# An antibody Fv against adipocyte fatty acid-binding protein

The starting design was an antibody Fv that sat against a largely helical patch of adipocyte fatty acid-binding protein.

Target sequence: MCDAFVGTWKLVSSENFDDYMKEVGVGFATRKVAGMAKPNMIISVNGDLVTIRSESTFKNTEISFKLGVEFDEITADDRKVKSIITLDGGALVQVQKWDGKSTTIKRKRDGDKLVVECVMKGVTSTRVYERA

Starting design: VH: QVQLVQSGAEVKKPGASVKVSCKASGYDFTGYDIHWVRQAPGQGLEWMGWINPANGNTNYAQKVQGRVTMTADTSTSTAYMDLRSLRSDDTAVYYCARLGEGIGLDVWGQGTTVTVSS VL: DIVMTQTPLSLSVTPGQPASISCKSSQSLVFSEVFTFLYWYLQKPGQPPQLLIYEASNRASGVPDRFSGSGSGTDFTLKISRVEAEDVGIYYCMQNMEERATFGQGTKVEIK

Structure prediction before any mutation:
């Protein structure tokens, strides 16, 4: 299941990302610069440890986690969140929680593509990746 | 052929309202913020605000906060700027402009002259 | 709001001579060495403004290479290496680093 996500992925489309970031509380300048970024996403698995790395001219981030185990994450926009990532119906579903708020990041395979859906308070962004 | 075409000149009395239209063509209207900028006779450019046509979010200059409403109609690809409680110092040419991602205000309308006089 | 201050407010230039316009902002317009929120516009007589320079130093499409922008932080400069008759107009710097964009006062460039 996680093996389907392993690889290097490049961003090829992004919809509604500015509004998602605004709903999360990301500042104006950060939203504009992040919106122009075309990150690569690198996913790897070593035993029960999954690593998701994002690389761009804006920012590099990396998380390493076990499915179902809560972990601390500092996001690209500098939120300090508690995250848990699970497999649900073949999708990697991440919930980030901070300051009484939550957002959901769902990563799923769709044909050749990896589709990332980000949801905050009913605002949805869809970001599509292809193998690099 | 990216274009912004604005409505025609207006003459108003103090206390009235004016609504200027800005019709976009040749691009995806919802993908770019629309800014409004005015210029009083013989004066410099004054930024008035912007609207995101995809969701209707706005931000207004402090000087016009409370008197201006910016809207967008995605079915007609048209942005609107409504300025209320007009004063003689609102006499200006009003421009709409598209914000290009990372590039700035890259496409401008032709301007709409609004004259406020007794 | 970020205050944009241009100097000079007026230039009278002999054709073929250089011109230089300064723009100073009340706070840095450079975001994390990744992006500079500084733009230059020209308004020719009787026309709407047109974009000249974006990100402080990049020429917009169709802008001649005699126009160049430079600067960082709070201090920015627009240079015209040889002023031509078609360069007459009012030059504005602008920032959009914050939610509320602002313009400088403008610099009128004329041929003498």
């Amino acid at each position: 299941m996680c093996d389907a996500f392993v690889g290097t992925w490049k961003l090829v489309s992004s919809e509604n990302f500015d509004d998602y970031m605004k709903e999360v509380g990301v500042g104006f300048a950060t939203r504009k610069v992040a919106g122009m970024a075309k990150p690569n996403m690198i996913i790897s698995v070593n035993g029960d440890l999954v690593t998701i790395r994002s690389e761009s001219t804006f920012k590099n981030t990396e998380i390493s986690f076990k499915l179902g185990v809560e972990f601390d994450e500092i996001t690209a926009d500098d939120r300090k969140v508690k995250s848990i990532i699970t497999l649900d119906g073949g999708a990697l579903v991440q919930v980030q929680k901070w300051d009484g708020k939550s957002t959901t990041i769902k990563r799923k395979r769709d044909g050749d593509k990896l589709v990332v859906e980000c949801v905050m308070k009913g605002v949805t962004s869809t970001r599509v990746y292809e193998r690099a | 052929q990216v274009q912004l075409v604005q409505s025609g000149a207006e003459v108003k009395k103090p206390g009235a309202s004016v609504k200027v239209s800005c019709k976009a063509s040749g691009y995806d209207f919802t993908g770019y913020d629309i800014h409004w900028v005015r210029q009083a006779p013989g004066q410099g450019l004054e930024w008035m605000g912007w609207i995101n046509p995809a969701n209707g979010n706005t931000n207004y200059a402090q000087k016009v906060q409370g008197r201006v409403t910016m809207t967008a109609d995605t079915s007609t690809s048209t942005a609107y700027m409504d300025l209320r409680s007009l004063r003689s110092d609102d006499t200006a040419v009003y421009y709409c402009a598209r914000l290009g991602e990372g590039i700035g205000l890259d496409v401008w309308g032709q301007g709409t002259t609004v004259t406020v006089s007794s | 709001d970020i205050v944009m201050t241009q100097t000079p407010l007026s230039l009278s230039v002999t054709p073929g001579q250089p011109a230089s316009i300064s723009c100073k902002s009340s706070q840095s317009l450079v975001f994390s060495e990744v992006f500079t929120f500084l733009y230059w516009y020209l308004q020719k007589p009787g026309q709407p403004p047109q974009l000249l320079i974006y990100e402080a130093s990049n020429r917009a499409s169709g802008v001649p290479d005699r126009f160049s922008g430079s600067g960082s932080g709070t201090d920015f400069t627009l240079k015209i290496s040889r002023v031509e008759a078609e360069d007459v107009g009012i030059y504005y710097c602008m920032q959009n680093m914050e939610e509320r964009a602002t313009f400088g006062q403008g610099t009128k460039v004329e041929i003498k």

Residues are numbered sequentially along each chain, and those of the antibody are marked VH or VL. VL Phe31, Val34, Phe35 and Phe37 gathered around target Val33 in a hydrophobic cluster. Polar contacts flanked it: VH Asp33 formed a salt bridge with target Lys32, VH Asn55 hydrogen-bonded to target Asp19, and VL Glu99 paired with target Arg31 while resting against target Phe28.

All structures and outcomes here were computed, so experiments might show something different. Each design was built from, and compared with, the best one so far, called the baseline.

## The contacts around target Met36 and Val33

The first design put arginine in place of VH Gly102, which grazed target Met36. Predicted affinity was essentially unchanged, and the baseline stood. The arginine and VH Ile103 gained packing against the target, while VH Glu101 and VL Phe37 lost some, so the changes may have cancelled out.

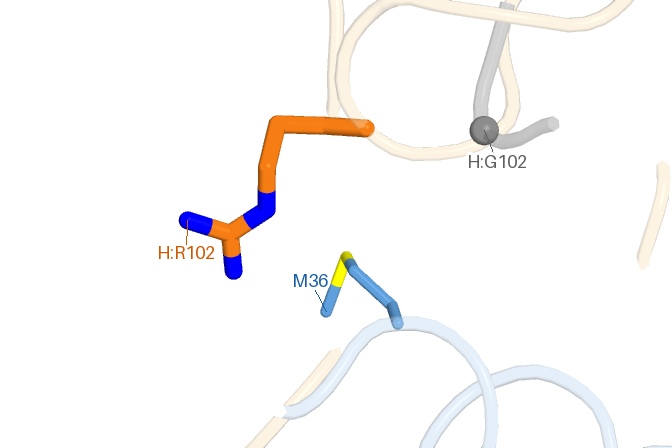
Arginine in place of VH Gly102 beside target Met36, with the old side chain gray, the new one orange and the target blue. Each close-up shows one of several predicted models, with close polar atoms joined by dashes; a bond that most other predictions lack is treated as absent in the text.

The next design combined tyrosine in place of VH Gly102 with isoleucine, leucine and isoleucine in place of VL Phe35, Glu98 and Glu99. VL Phe35 had covered target Val33 and Met36, and both glutamates had adjoined target Phe28. Predicted affinity fell steeply. The complex could not be modelled reliably, though losing both an aromatic ring and the salt bridge to target Arg31 was a plausible cause.

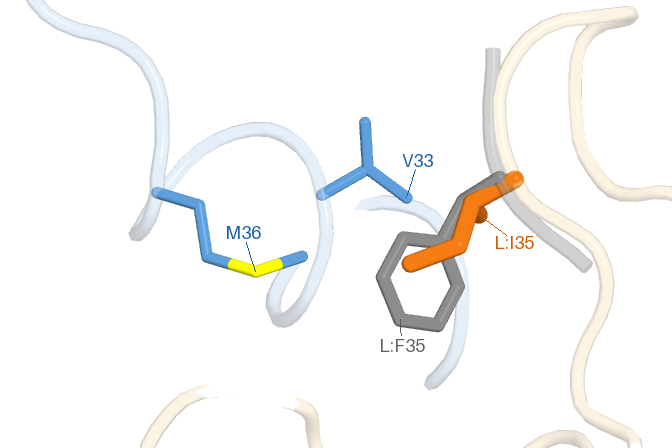
Isoleucine in place of VL Phe35, laid onto the baseline pose beside target Val33 and Met36.

Serine in place of VH Gly31 and aspartate in place of VH Asn57 came together with leucine in place of VL Phe31. The glycine had made no lasting contact, the asparagine had brushed target Asp19 and Lys22, and the phenylalanine had spanned target Ala29, Thr30, Val33 and Phe58. This design was predicted to bind better and became the baseline. VH Asp57 formed a salt bridge with target Lys22, despite the like charge of target Asp19 nearby, while the leucine kept only target Ala29 and Val33. Either the charge pair or the smaller side chain could have helped.

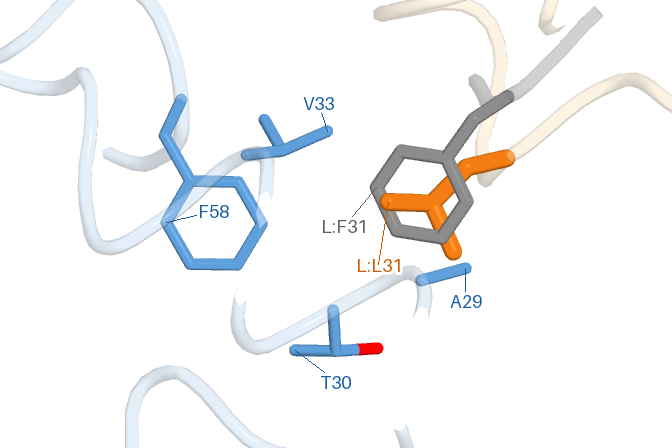
Leucine in place of VL Phe31, with target Ala29, Thr30, Val33 and Phe58.

Tyrosine was then put in place of VH Glu101, with tryptophan, tyrosine and phenylalanine in place of VL Phe35, Asn96 and Glu98. The first two original residues had shared target Met36, and the others had skimmed target Phe28. The combination was predicted to diminish binding severely. No trustworthy pose emerged, and so much added bulk may have been hard to accommodate.

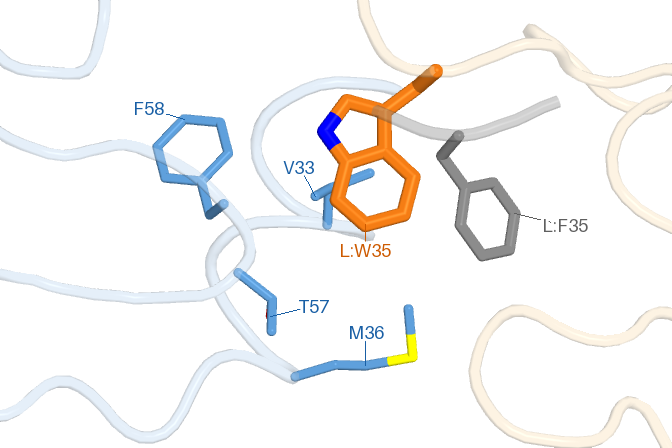
Tryptophan in place of VL Phe35, with target Val33, Met36, Thr57 and Phe58.

Another design had lysine and proline in place of VH Glu101 and Gly102, both near target Met36, and phenylalanine in place of VL Leu31, which lay on target Ala29 and Val33. It was predicted to bind far worse. Its placement was uncertain, but reversing a charge and stiffening the backbone could have disturbed CDR-H3.

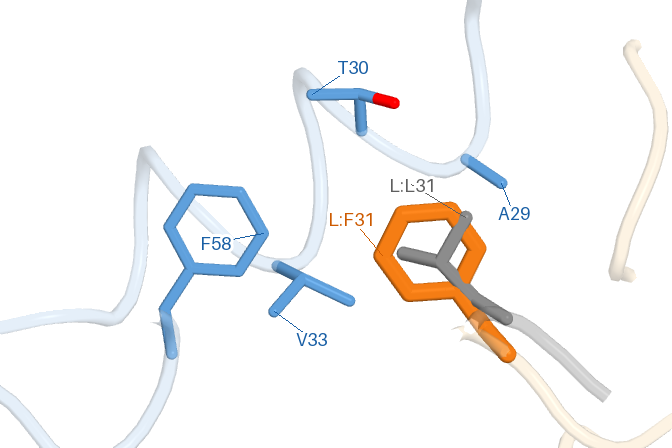
Phenylalanine in place of VL Leu31, with target Ala29, Thr30, Val33 and Phe58.

## CDR-L1 and its surroundings

Lysine was tried alone in place of VL Ser32, which had no persistent contact with the target. Predicted affinity rose, and the substitution was carried forward. The lysine formed a salt bridge with Asp78 on a target strand, suggesting that its length and charge recruited a partner beyond the helices.

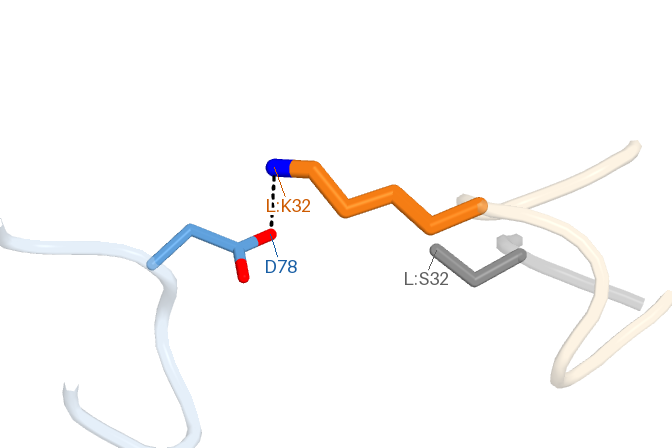
Lysine in place of VL Ser32, with target Asp78.

Tryptophan in place of VL Phe35 was next combined with tyrosines in place of VL Phe37 and Glu98. Both phenylalanines had pressed against target Val33, and the glutamate had just reached target Phe28. Predicted affinity dropped sharply. With no dependable structure, crowding of the hydrophobic cluster remained only a possibility.

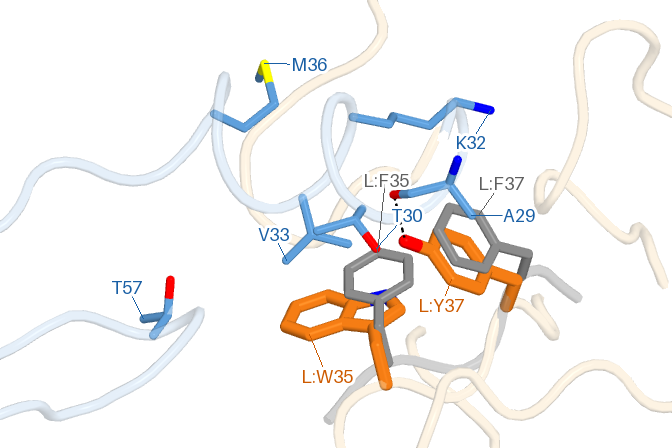
Tyrosine and tryptophan in place of VL Phe37 and Phe35, with target residues including Ala29, Val33 and Met36.

The following design put aspartate in place of VH Asn52, and tyrosine, glutamine and serine in place of VL Phe35, Glu98 and Ala101. Of these, only VL Phe35 had made substantial contact, with target Val33 and Met36. The design was predicted to bind much worse. The tyrosine lost target Met36 and VL Leu31 lost target Ala29, although VL Lys32 gained a hydrogen bond to the backbone of target Ala76. Poorer hydrophobic packing may have outweighed that gain.

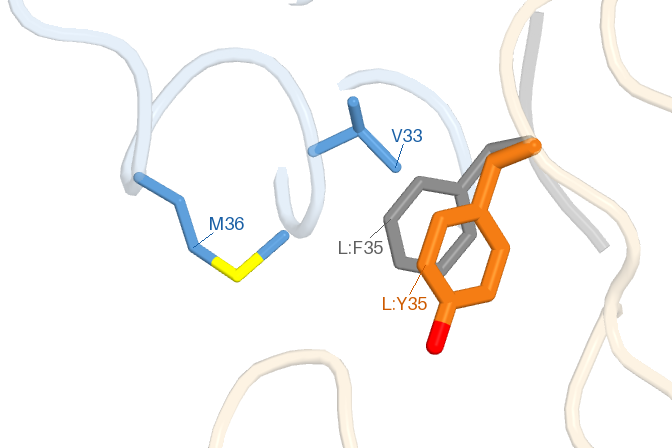
Tyrosine in place of VL Phe35, with target Val33 and Met36.

## CDR-H2 and the loops near target Phe28

Asparagine and valine in place of VH Asp57 and Ile103 accompanied phenylalanine and serine in place of VL Leu31 and Ala101. In the baseline, the aspartate paired with target Lys22, the isoleucine lay against target Lys32 and Met36, the leucine met target Ala29 and Val33, and the alanine had no regular partner. Together these substitutions were predicted to diminish binding greatly. The pose shifted, and both VH positions lost their contacts, although the phenylalanine regained target Thr30 and Phe58. The missing salt bridge may have contributed.

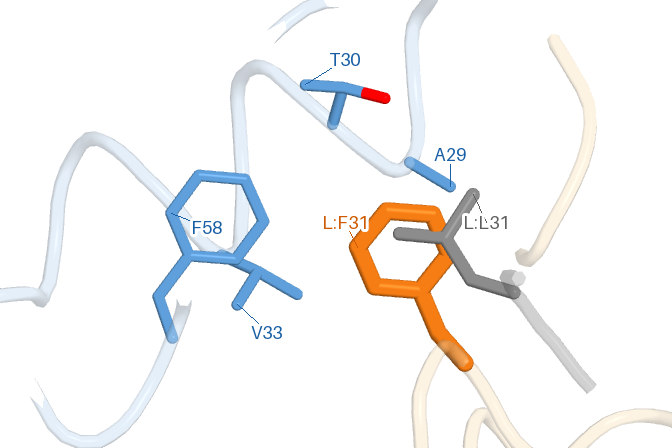
Phenylalanine in place of VL Leu31, beside target Ala29, Thr30, Val33 and Phe58.

One design carried only leucine in place of VL Met97, which lightly touched target Phe28 and Ala29. A large fall in predicted affinity followed. No reliable pose was found, and such faint contacts did not explain the loss, though methionine might have supported the shape of CDR-L3.

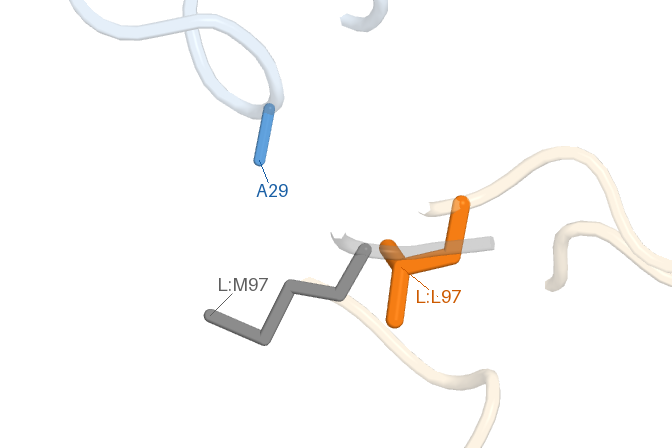
Leucine in place of VL Met97, with target Ala29.

Glutamate in place of VH Asp57, the partner of target Lys22, was joined by leucine and valine in place of VL Phe37 and Asn96. The ring had covered target Ala29 and Val33, and the asparagine had bordered target Phe28. This design was predicted to bind far worse. Its pose was unresolved, but keeping the negative charge was evidently not enough in this combination.

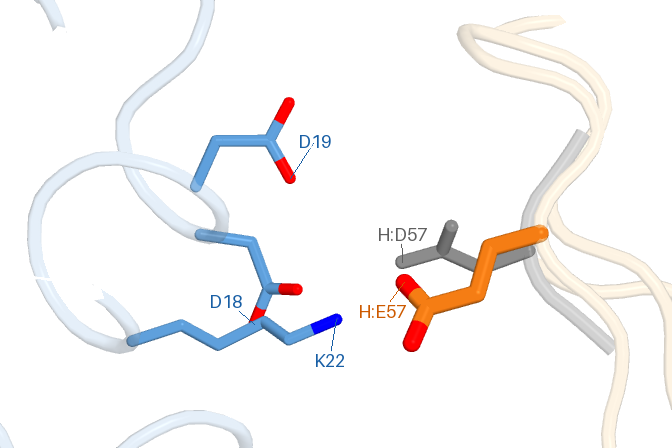
Glutamate in place of VH Asp57, laid onto the baseline pose near target Asp18, Asp19 and Lys22.

Leucine was then put in place of VH Asn55, which hydrogen-bonded to target Asp19. With it came tryptophan in place of VL Leu31, on target Ala29 and Val33, and serine in place of VL Asn96, near target Phe28. Predicted affinity fell a long way. The tryptophan added packing against target Thr30 and Phe58 and a hydrogen bond to the threonine, but the new leucine met target Asp19 without a hydrogen bond. Covering that carboxylate with a nonpolar group may have been costly, as may the larger ring.

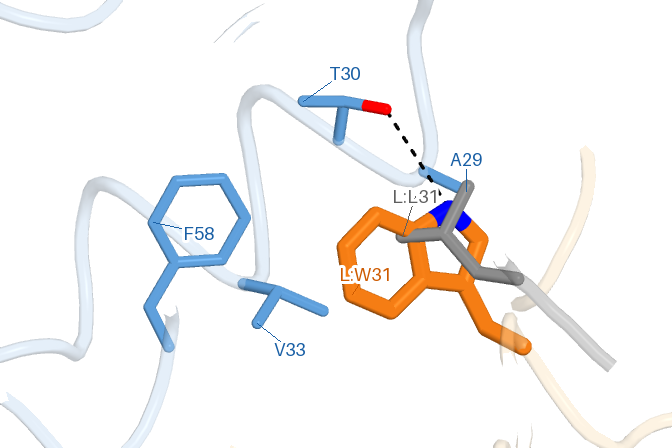
Tryptophan in place of VL Leu31, with target Ala29, Thr30, Val33 and Phe58.

Asparagine in place of VH Asp57 was also tried with tryptophan, tyrosine and aspartate in place of VL Phe35, Asn96 and Glu98. The original residues had bridged to target Lys22, covered target Val33 and Met36, and grazed target Phe28. The set was predicted to diminish binding heavily. It gave no credible pose, so removal of the salt bridge could not be separated from the added bulk.

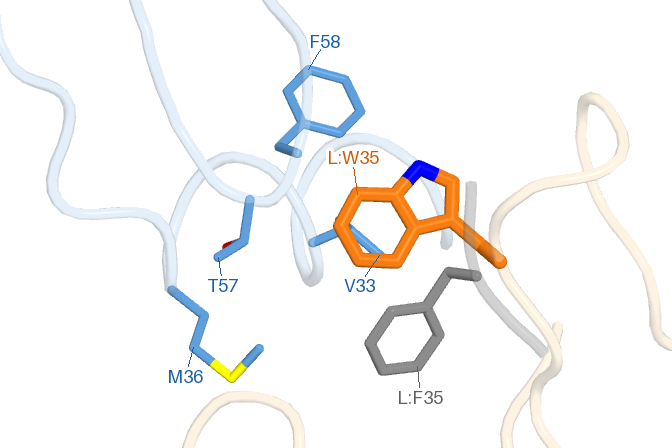
Tryptophan in place of VL Phe35, laid onto the baseline pose with target Val33, Met36, Thr57 and Phe58.

## The hydrophobic patch and its edges

Arginine alone was put in place of VL Phe35, the ring over target Val33 and Met36. Predicted affinity fell drastically. Although the complex could not be placed with confidence, a charged group probably suited these nonpolar residues poorly.

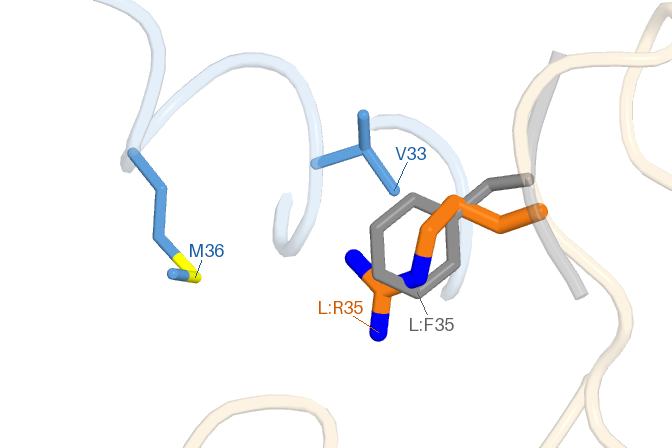
Arginine in place of VL Phe35, with target Val33 and Met36.

Tyrosine was likewise tried alone in place of VL Leu31, which contacted target Ala29 and Val33. The design was predicted to bind worse. Yet the tyrosine kept both partners, reached target Phe58 and hydrogen-bonded to target Thr30, so the contacts did not explain the decline. Together with the phenylalanine and tryptophan designs, this suggested that leucine fitted here better than an aromatic ring.

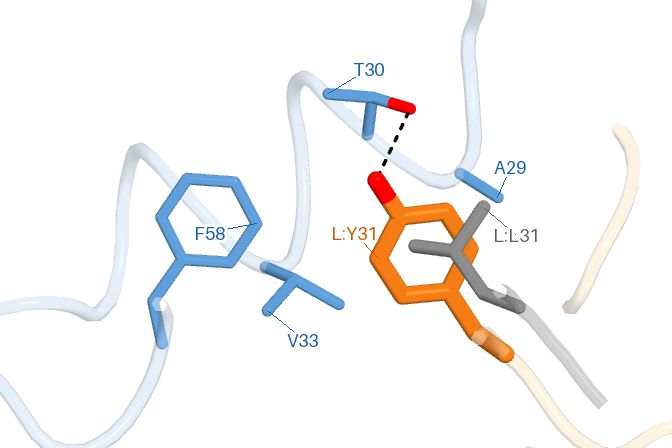
Tyrosine in place of VL Leu31, with target Ala29, Thr30, Val33 and Phe58.

Phenylalanine and valine in place of VH Tyr32 and Ile103 were combined with glutamine and threonine in place of VL Val30 and Asn96. The isoleucine had rested on target Lys32 and Met36, the asparagine had brushed target Phe28, and the other two had lacked stable contacts. These substitutions were predicted to boost binding, and all were kept. VH Phe32 settled against target Met36 as VH Val103 drew back, and VH Glu101 gained a salt bridge with target Lys38. This rearrangement may have supplied the gain, but no single substitution could be credited.

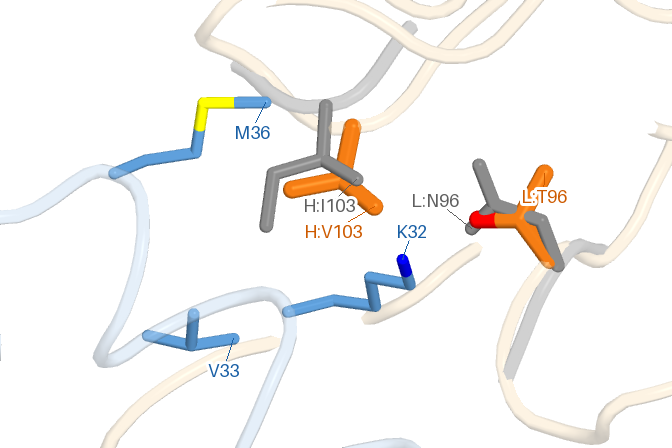
Valine in place of VH Ile103 and threonine in place of VL Asn96, with target Lys32, Val33 and Met36.

## The interface as a whole

That design was the best overall and was predicted to bind far better than the start, although its interface was modelled with only moderate confidence. It carried VH Ser31, Phe32, Asp57 and Val103, and VL Gln30, Leu31, Lys32 and Thr96.

Final design: VH: QVQLVQSGAEVKKPGASVKVSCKASGYDFTSFDIHWVRQAPGQGLEWMGWINPANGDTNYAQKVQGRVTMTADTSTSTAYMDLRSLRSDDTAVYYCARLGEGVGLDVWGQGTTVTVSS VL: DIVMTQTPLSLSVTPGQPASISCKSSQSLQLKEVFTFLYWYLQKPGQPPQLLIYEASNRASGVPDRFSGSGSGTDFTLKISRVEAEDVGIYYCMQTMEERATFGQGTKVEIK

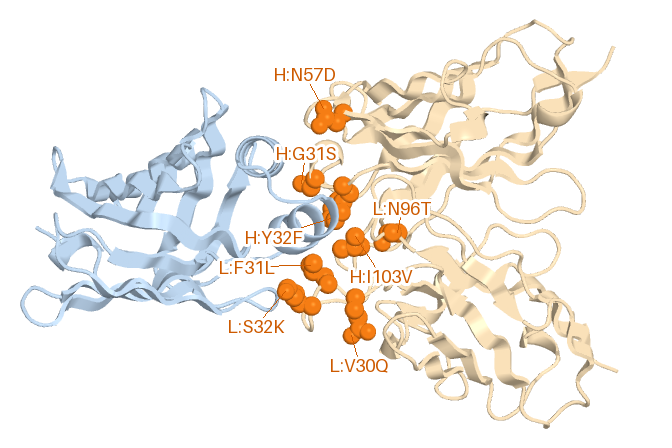
The final complex, with the target pale blue, the binder pale orange and side chains that differ from the start as orange spheres.

The predictions favored a nonpolar centre over target Val33, made of leucine at VL 31 and phenylalanines at VL 35 and 37. Further packing came from VL Val34 on target Phe58, VH Phe32 on target Met36 and VH Trp50 on target Phe28.

Around that centre, they favored acidic side chains facing the target's basic ones: VH Asp33, Asp57 and Glu101 opposite target Lys32, Lys22 and Lys38, and VL Glu99 opposite target Arg31. VH Asn55 supplied a hydrogen bond to target Asp19. Lysine at VL 32 helped on its own, although its bridge to target Asp78 was not among the final model's contacts.

The clearest things to avoid, each tested alone, were arginine at VL 35, leucine in place of VL Met97 and, less severely, tyrosine at VL 31. Every design that replaced VL Phe35, VL Phe37 or VH Asp57 also fared much worse, though nearly all carried other substitutions. Overall, the predictions favored matching charges at the rim over enlarging side chains at the centre.